# Side-chain chemistry at the interface of a minibinder and a BON domain-containing protein

The target is a BON domain-containing protein from Pirellulaceae, possibly a single domain of it, and the binder is a helical miniprotein of 90 residues.

Target sequence: MVTNPKLIPSPKRVHKENVLRAVRRRIDDCRYGFMFRKVSAEFEQGNLILRGCVPSFYLKQNLQELLREIPYVEQVVNDVDVINSCGLSSVRTRKSCC

Starting binder sequence: SNRDEDAAIELMSYQINFAEEVLEEKGVSGKDQFKIGPKIVEMVNDYVMAFLEENADKSDEEFEAAVEALKEELEPIVLKELEKLVAALN

In silico complex, binder last:
Amino acid sequence: MVTNPKLIPSPKRVHKENVLRAVRRRIDDCRYGFMFRKVSAEFEQGNLILRGCVPSFYLKQNLQELLREIPYVEQVVNDVDVINSCGLSSVRTRKSCC
Amino acid sequence: SNRDEDAAIELMSYQINFAEEVLEEKGVSGKDQFKIGPKIVEMVNDYVMAFLEENADKSDEEFEAAVEALKEELEPIVLKELEKLVAALN
Repeated sequence: MVTNPKLIPSPKRVHKENVLRAVRRRIDDCRYGFMFRKVSAEFEQGNLILRGCVPSFYLKQNLQELLREIPYVEQVVNDVDVINSCGLSSVRTRKSCC
Repeated sequence: SNRDEDAAIELMSYQINFAEEVLEEKGVSGKDQFKIGPKIVEMVNDYVMAFLEENADKSDEEFEAAVEALKEELEPIVLKELEKLVAALN
């Protein structure tokens, strides 16, 4: 009976799909997961690679903690940038009053 | 809606960055900042979600003003919680 997901083949499509689904589920279950809307994840040979941006250093670290111990993930590579304006869209109210 | 999400990101980012500045000024170690940071994020999120619910029916102009007002209102609350959490590190 296999209880340890650290057996390491080359990642197969099913393992990659399971890892990325787990990432999506954990972000969706996070009450402030909307703060990660500019983050992307890739899975390659046991490495979960995080890219994109977040608006604070605490959120970069919280993201890494949120994604700990996902099956088949041997390492989290946190390449996310901290950019204070990350995630904000340009929404402007017209100045003319109706 | 995009308005709510944009406001939430703005409000969360503002207060989290404020908290980081306060902890750095107080000389809190990086390891201890990791203990405190998640607690502050959860608390600020609770205030932001309540704010969005309470202000859902405002015009965009009134809503933007309310967002700016909340930044000022939350700073002393965040500071008080930070002081409590720092004191508890012993």

The site on the target combines hydrophobic and aromatic residues (Y32, F34, M35, P55, F57, Y58 and L59) with the positive charges of R31 and R37 and a loop containing G87 and L88. The starting binder meets this surface with its first two helices. All effects on binding described here, like the structures behind them, are predicted by computation and have not been measured.

Each mutant is compared with the parent sequence, meaning the best design at that point, and its mutations are carried forward only if it becomes the new parent. Target residues are labelled as such, and all others belong to the binder.

## Acidic contacts along the two helices

The first mutant combines E20D and L23I in helix 1. E20 hydrogen bonds to the backbone of target F57 and Y58 and rests against the latter, which L23 only grazes. The pair is predicted to destabilize the complex. Both new residues contact target Y58, but the backbone hydrogen bonds are gone, probably because aspartate is one methylene too short to reach.

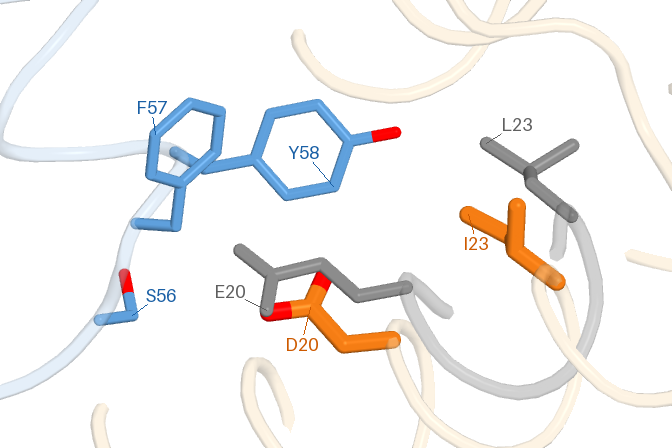
E20D and L23I beside target S56, F57 and Y58, with old side chains in gray, new ones in orange and target residues in blue. Here and below, any dashes link polar atoms that lie close in one sampled model; a bond that most other predictions lack is treated as absent in the text.

E5I and D46F replace two acids with hydrophobic residues. E5 lies against target F34 and forms a salt bridge with target R37, while D46 pairs with target R31. Predicted binding is greatly reduced. The binder shifts, I5 scarcely reaches target R37, and F46 finds no lasting partner. The arginines appear to need complementary charges, although the two losses cannot be weighed separately.

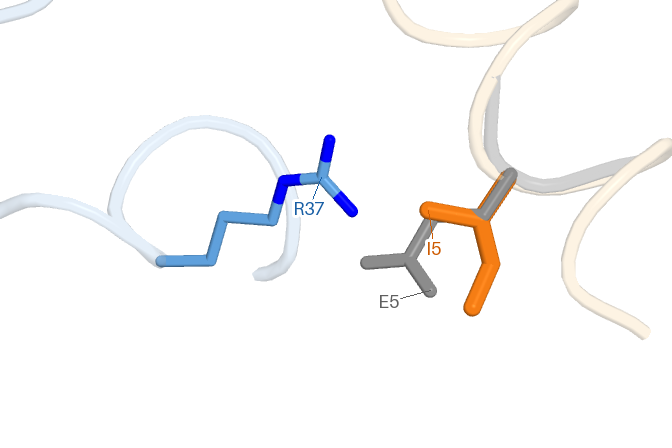
E5I near target R37, with the old binder superimposed on the new pose.

A19E and E20F alter neighbors: A19 lightly brushes target Y58, and E20 bonds to the backbone of target F57 and Y58. This mutant is expected to reduce affinity sharply. No reliable bound arrangement emerges, so its contacts cannot be read, but phenylalanine's inability to replace the glutamate's hydrogen bonds is a plausible contributor.

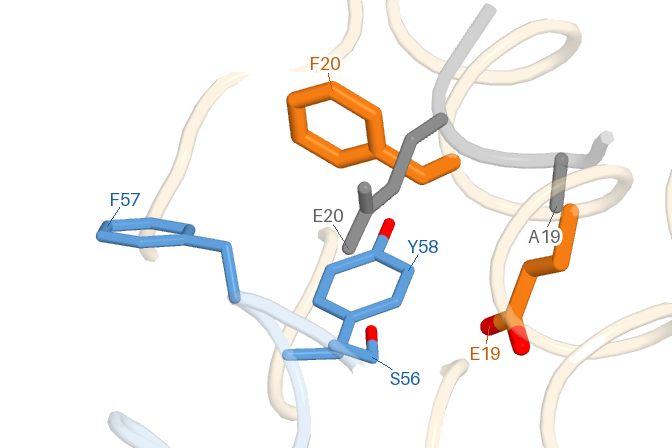
E20F and A19E with target S56, F57 and Y58.

D6E lengthens an acid that pairs with target R37, and N90Q changes the terminal residue, which has no persistent target contact. Predicted binding is essentially unchanged. E6 retains the salt bridge and adds a hydrogen bond to the backbone of target S89, while Q90 stays unengaged. Either acid seems adequate at position 6.

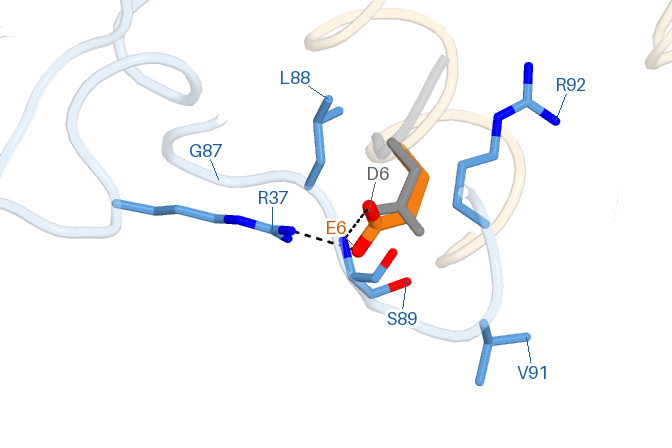
D6E among target R37, G87, L88, S89, V91 and R92.

## The aromatic surface and its neighboring loops

In helix 2, G37I and N45L replace residues that only skim the surface, G37 at target Y58 and N45 at target R31, Y32 and F34. Together they are predicted to stabilize the complex substantially, and this mutant becomes the parent sequence. I37 now sits against target Y58, and L45 against target R31 and F34. Elsewhere, binder F34 gains contact with target N62, while M49 loses target F34. Filling loosely occupied space with nonpolar side chains probably explains the gain, though neither mutation can be credited alone.

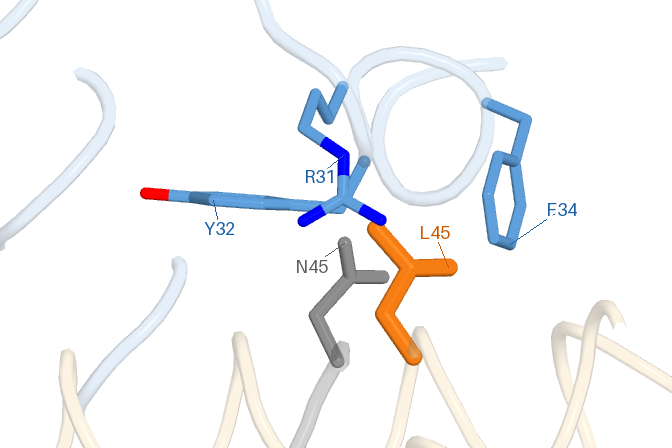
N45L beside target R31, Y32 and F34.

S13N enlarges a residue lying against target P55, and E64S changes a helix 3 residue with no regular partner in this parent. Predicted binding falls steeply. N13 keeps the proline contact and adds a hydrogen bond to the backbone of target N84, and S64 remains free. These contacts do not explain the loss, though they show that an extra hydrogen bond need not mean a better design.

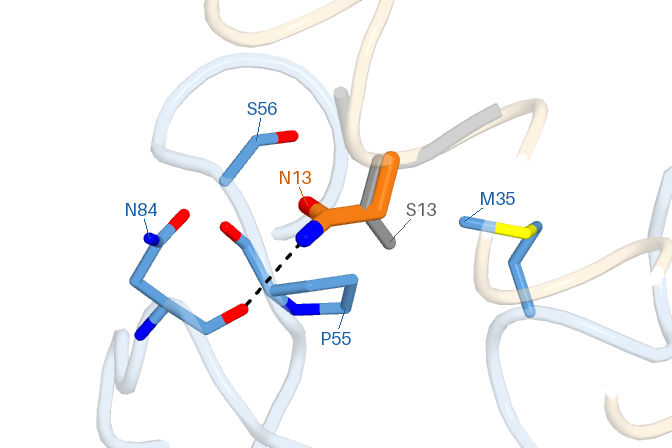
S13N with target M35, P55, S56 and N84.

The next mutant carries E20M, at the glutamate bonded to the target backbone, and I37F, at the isoleucine touching target Y58. It is expected to reduce affinity. F37 still meets that tyrosine and M20 leans on target F57, but nonpolar contact seems a poor substitute for the lost hydrogen bonds.

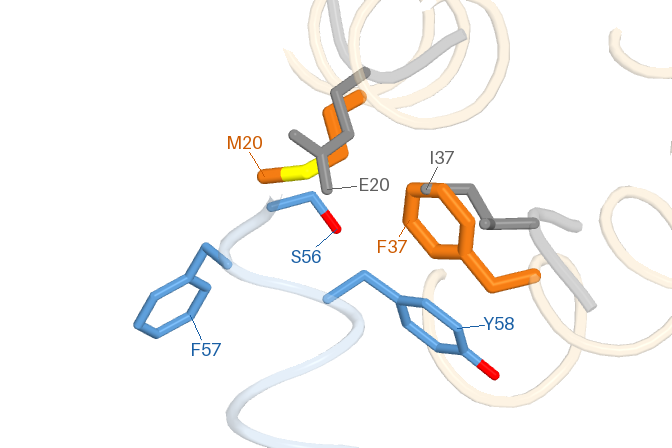
E20M and I37F near target S56, F57 and Y58.

I9N and P38T introduce polar groups where I9 touches target F34, M35, R37, G87 and L88, and P38 touches target Y58. Predicted binding stays about the same, and the parent is retained. N9 keeps target F34 and hydrogen bonds to the backbone of target G87, while T38 both contacts and hydrogen bonds to target Y58. The new bonds may offset the smaller hydrophobic footprint.

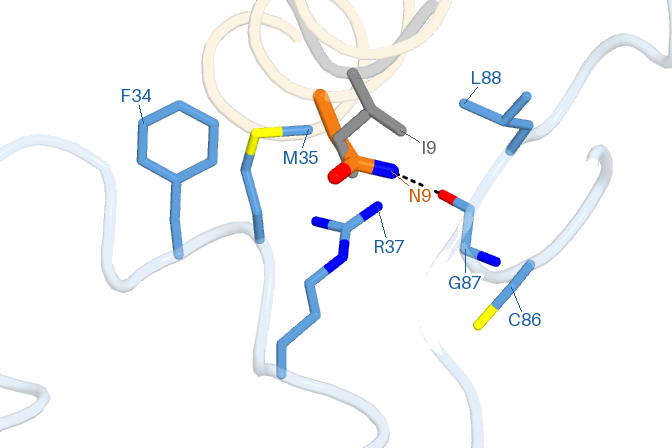
I9N among target F34, M35, R37, C86, G87 and L88.

R3E reverses a charge that has no consistent target partner, and E10H replaces a residue resting on target L88. The predicted stability of the complex hardly moves. E3 remains unengaged and H10 preserves the leucine contact, which apparently does not require an acid. E20 also loses its bond to target F57, without evident net cost.

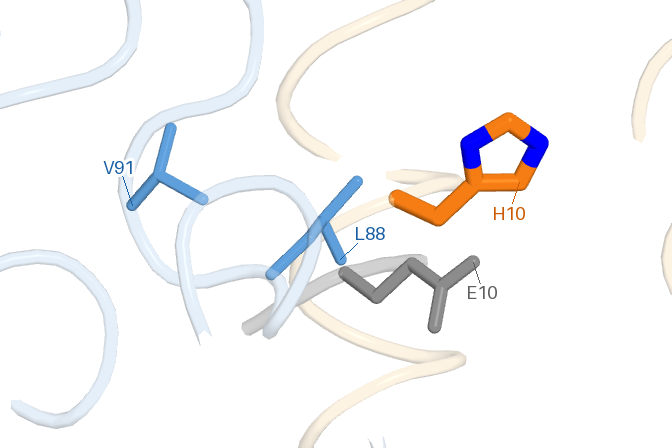
E10H beside target L88 and V91.

## The nonpolar face of helix 1

I9V trims the isoleucine lying between target F34, M35, R37 and the G87–L88 loop, while I16Q puts an amide in place of a side chain touching target L59. The combination is predicted to destabilize the complex. In a shifted pose, V9 keeps its neighbors except target L88, and Q16 hydrogen bonds to target S56 while still meeting target L59. That bond may not repay the loss of hydrophobic surface.

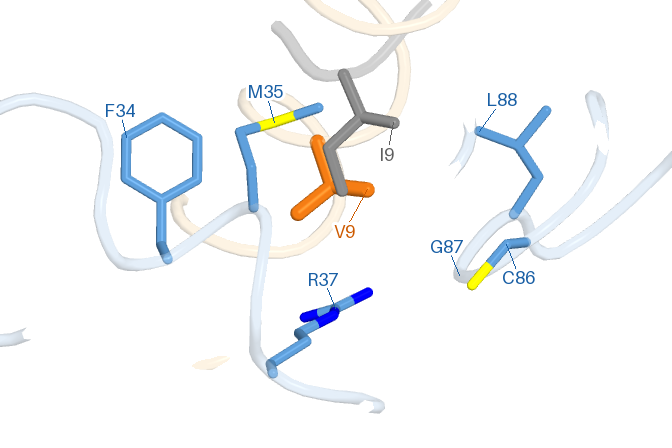
I9V with target F34, M35, R37, C86, G87 and L88.

I16Y and I37M exchange the isoleucines that contact target L59 and Y58, respectively. A large drop in affinity is expected. Each new residue keeps the same partner, so the contacts offer no clear explanation. A poorer fit of the bulky tyrosine or the flexible methionine is possible.

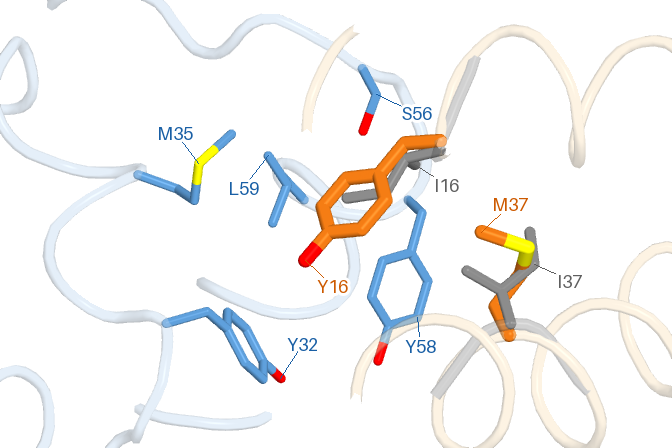
I16Y and I37M among target Y32, M35, S56, Y58 and L59.

I9H is paired with I16Q, again changing the isoleucines at the target F34–M35 patch and at target L59. Predicted binding is severely reduced, and the binder cannot be placed with confidence. Since the mutant with I9V and the same I16Q loses less, histidine appears to suit position 9 less well than valine. The earlier tolerance of asparagine points to the ring's size or shape more than its polarity.

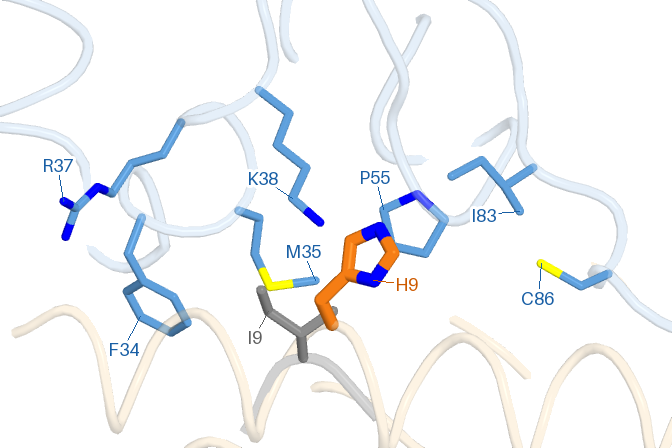
I9H with nearby target residues, including F34, M35, R37 and P55.

## Around target Y58 and R31

E20H and I37V change the glutamate bonded to the backbone of target F57 and Y58 and the isoleucine lying against that tyrosine. They are expected to reduce affinity. Both new side chains touch target Y58, but the backbone bonds disappear, as does one from N17 to target P55. Every replacement of E20 accompanies a predicted loss, which suggests that its reach and carboxylate both matter, although it is never mutated alone.

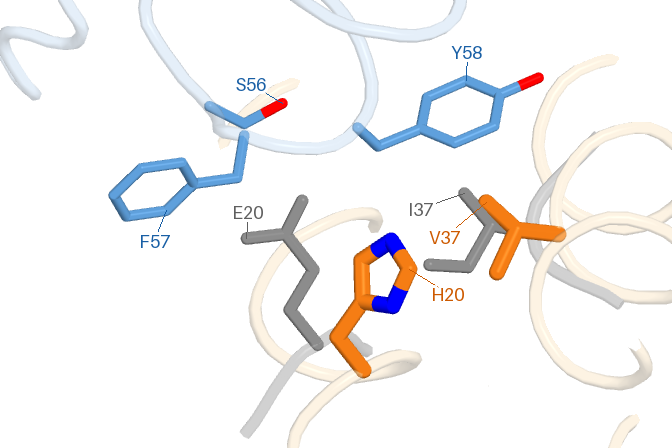
E20H and I37V beside target S56, F57 and Y58.

V41F enlarges a residue in contact with target Y32 and Y58, and E42L removes an acid paired with target R31. The mutant is predicted to destabilize the complex. F41 additionally reaches target L59, but the pose moves, I16 loses that leucine, and the backbone bonds to target P55 and F57 break. L42 makes only glancing contact with the arginine. Crowding by the ring and loss of the salt bridge could both contribute.

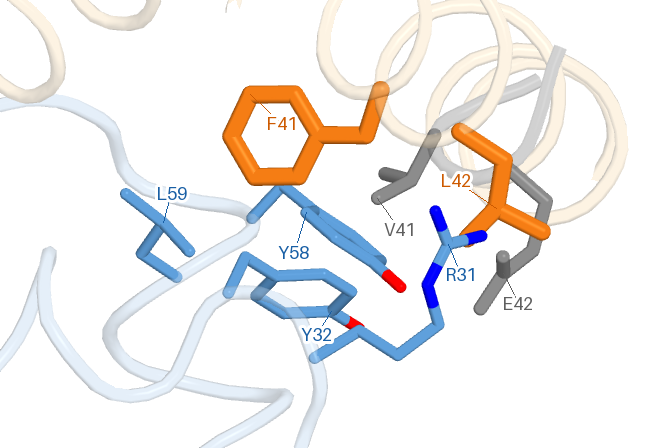
V41F and E42L with target R31, Y32, Y58 and L59.

F34Y adds a hydroxyl to the binder phenylalanine that touches target Y58, Q61, N62 and E65, while P38G removes a proline resting on target Y58. Predicted binding is improved, and both mutations join the parent sequence. Y34 gives up target E65 but keeps the other contacts and hydrogen bonds to target N62. G38 hardly reaches target Y58, and L45 gains target Y32. The benefit may come from the new bond, from helix 2 settling differently without proline, or from both.

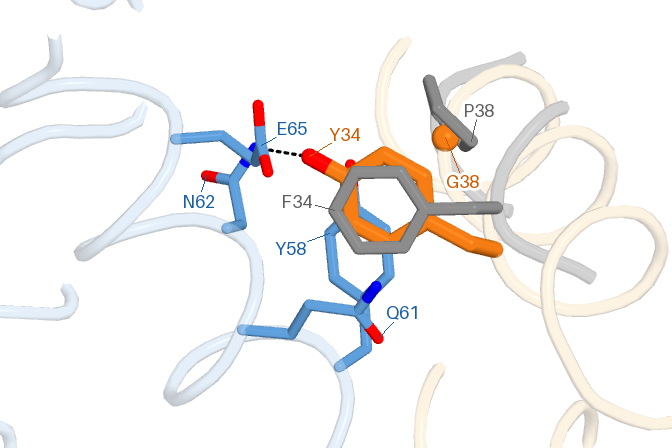
F34Y and P38G near target Y58, Q61, N62 and E65.

E42D shortens the acid paired with target R31, and E64N neutralizes one that, in this parent, pairs with target R92. Expected affinity is about the same, so neither is kept. D42 maintains its salt bridge, whereas N64 merely brushes target V91. Position 42 seems to accept either acid, and the helix 3 salt bridge appears dispensable.

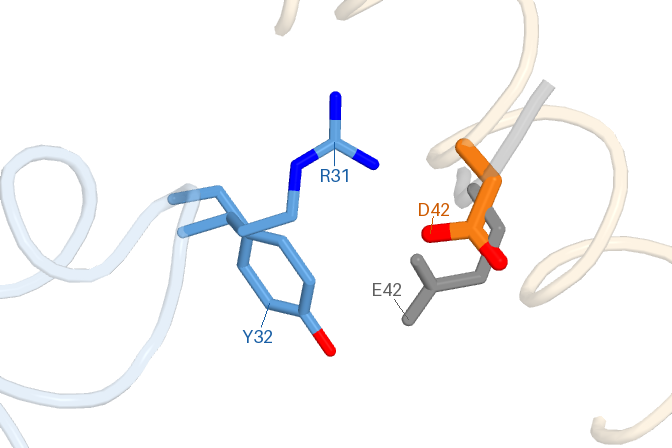
E42D beside target R31 and Y32.

## The patch at target F34 and M35

M12Y replaces a methionine lying across target F34 and M35, and V41L extends the valine at target Y32 and Y58. The pair is predicted to destabilize the complex markedly. L41 keeps both partners, while Y12 touches target M35 and L59 and loses target F34. A rigid ring may be unable to follow this surface as methionine does.

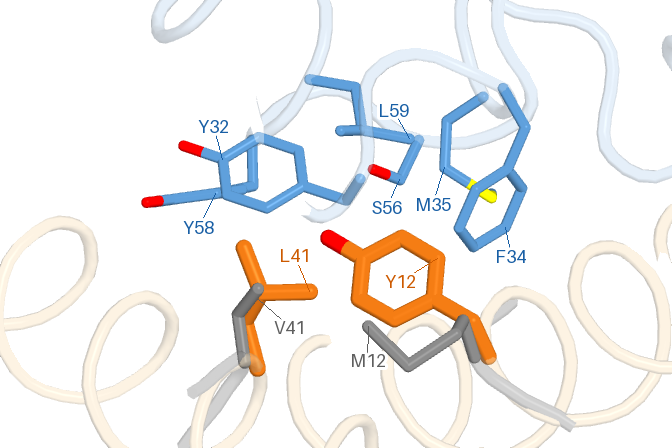
M12Y and V41L among target Y32, F34, M35, S56, Y58 and L59.

M12Y, at the same patch, is also combined with E5Y, which replaces an acid that touches target F34 and pairs with target R37. Predicted binding is again much reduced. The binder moves, with Y5 against target R37 and K38, and Y12 contacting target M35, P55 and L59 and hydrogen bonding to target S56. Neither position 5 nor D6 retains its salt bridge, and positions 5, 9 and 12 all leave target F34. Both Y12 mutants thus lose contact with that phenylalanine, a likely shared cause, though each carries a second mutation.

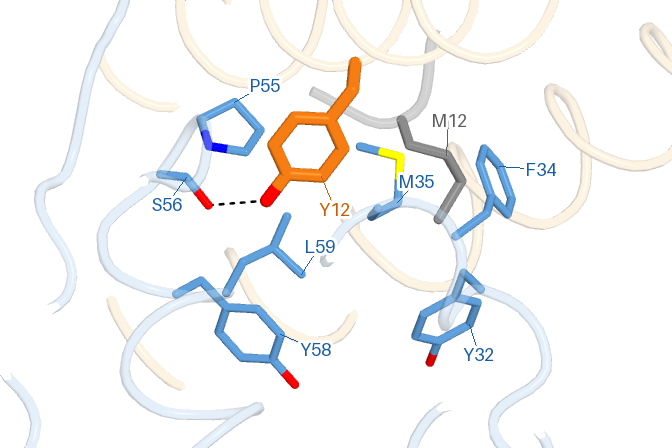
M12Y with surrounding target residues, including F34, M35, P55, S56 and L59.

## What the target asks of a binder

The best design carries F34Y, G37I, P38G and N45L. It is predicted to bind far better than the starting sequence, and its interface is modelled with confidence.

Final binder sequence: SNRDEDAAIELMSYQINFAEEVLEEKGVSGKDQYKIIGKIVEMVLDYVMAFLEENADKSDEEFEAAVEALKEELEPIVLKELEKLVAALN

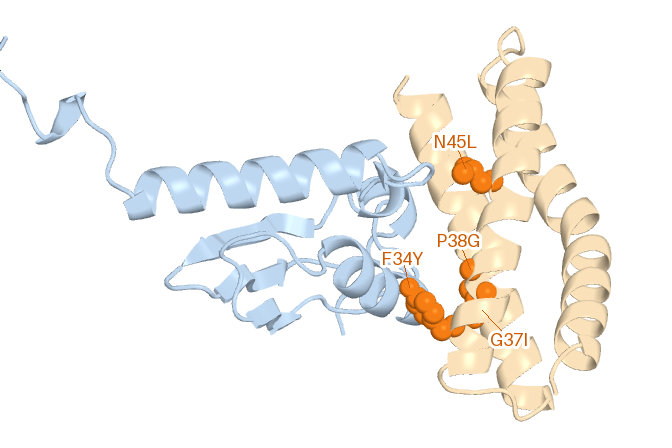
The final complex, with the target in pale blue, the binder in pale orange and side chains that differ from the start as orange spheres.

The predictions favor aliphatic side chains over the target's aromatic surface. On helix 2, I37, V41 and L45 cover target Y58, Y32 and F34, and the largest gain comes from introducing I37 and L45 together. Y34, favored in combination with G38, adds a hydrogen bond to target N62. On helix 1, A8, I9 and M12 cover the target F34–M35 patch, the small S13 meets target P55, and I16 meets target L59.

Around this core, the predictions favor glutamate at position 20 for the backbone of target F57 and Y58, acids at positions 5 and 6 for target R37, and acids at 42 and 46 for target R31. Either acid serves at 6 and 42, and positions 3, 10 and 90 tolerate the substitutions tried.

With the caution that all mutations come in pairs, the predictions argue against replacing E20, exchanging the acids at target R31 and R37 for hydrophobic residues, enlarging S13, making position 16 polar, or placing aromatic rings at 9, 12, 16 or 41. The favored binder fills the gaps along helix 2 with moderately sized nonpolar groups while keeping its salt bridges to target R31 and R37 and its hydrogen bonds to the target backbone.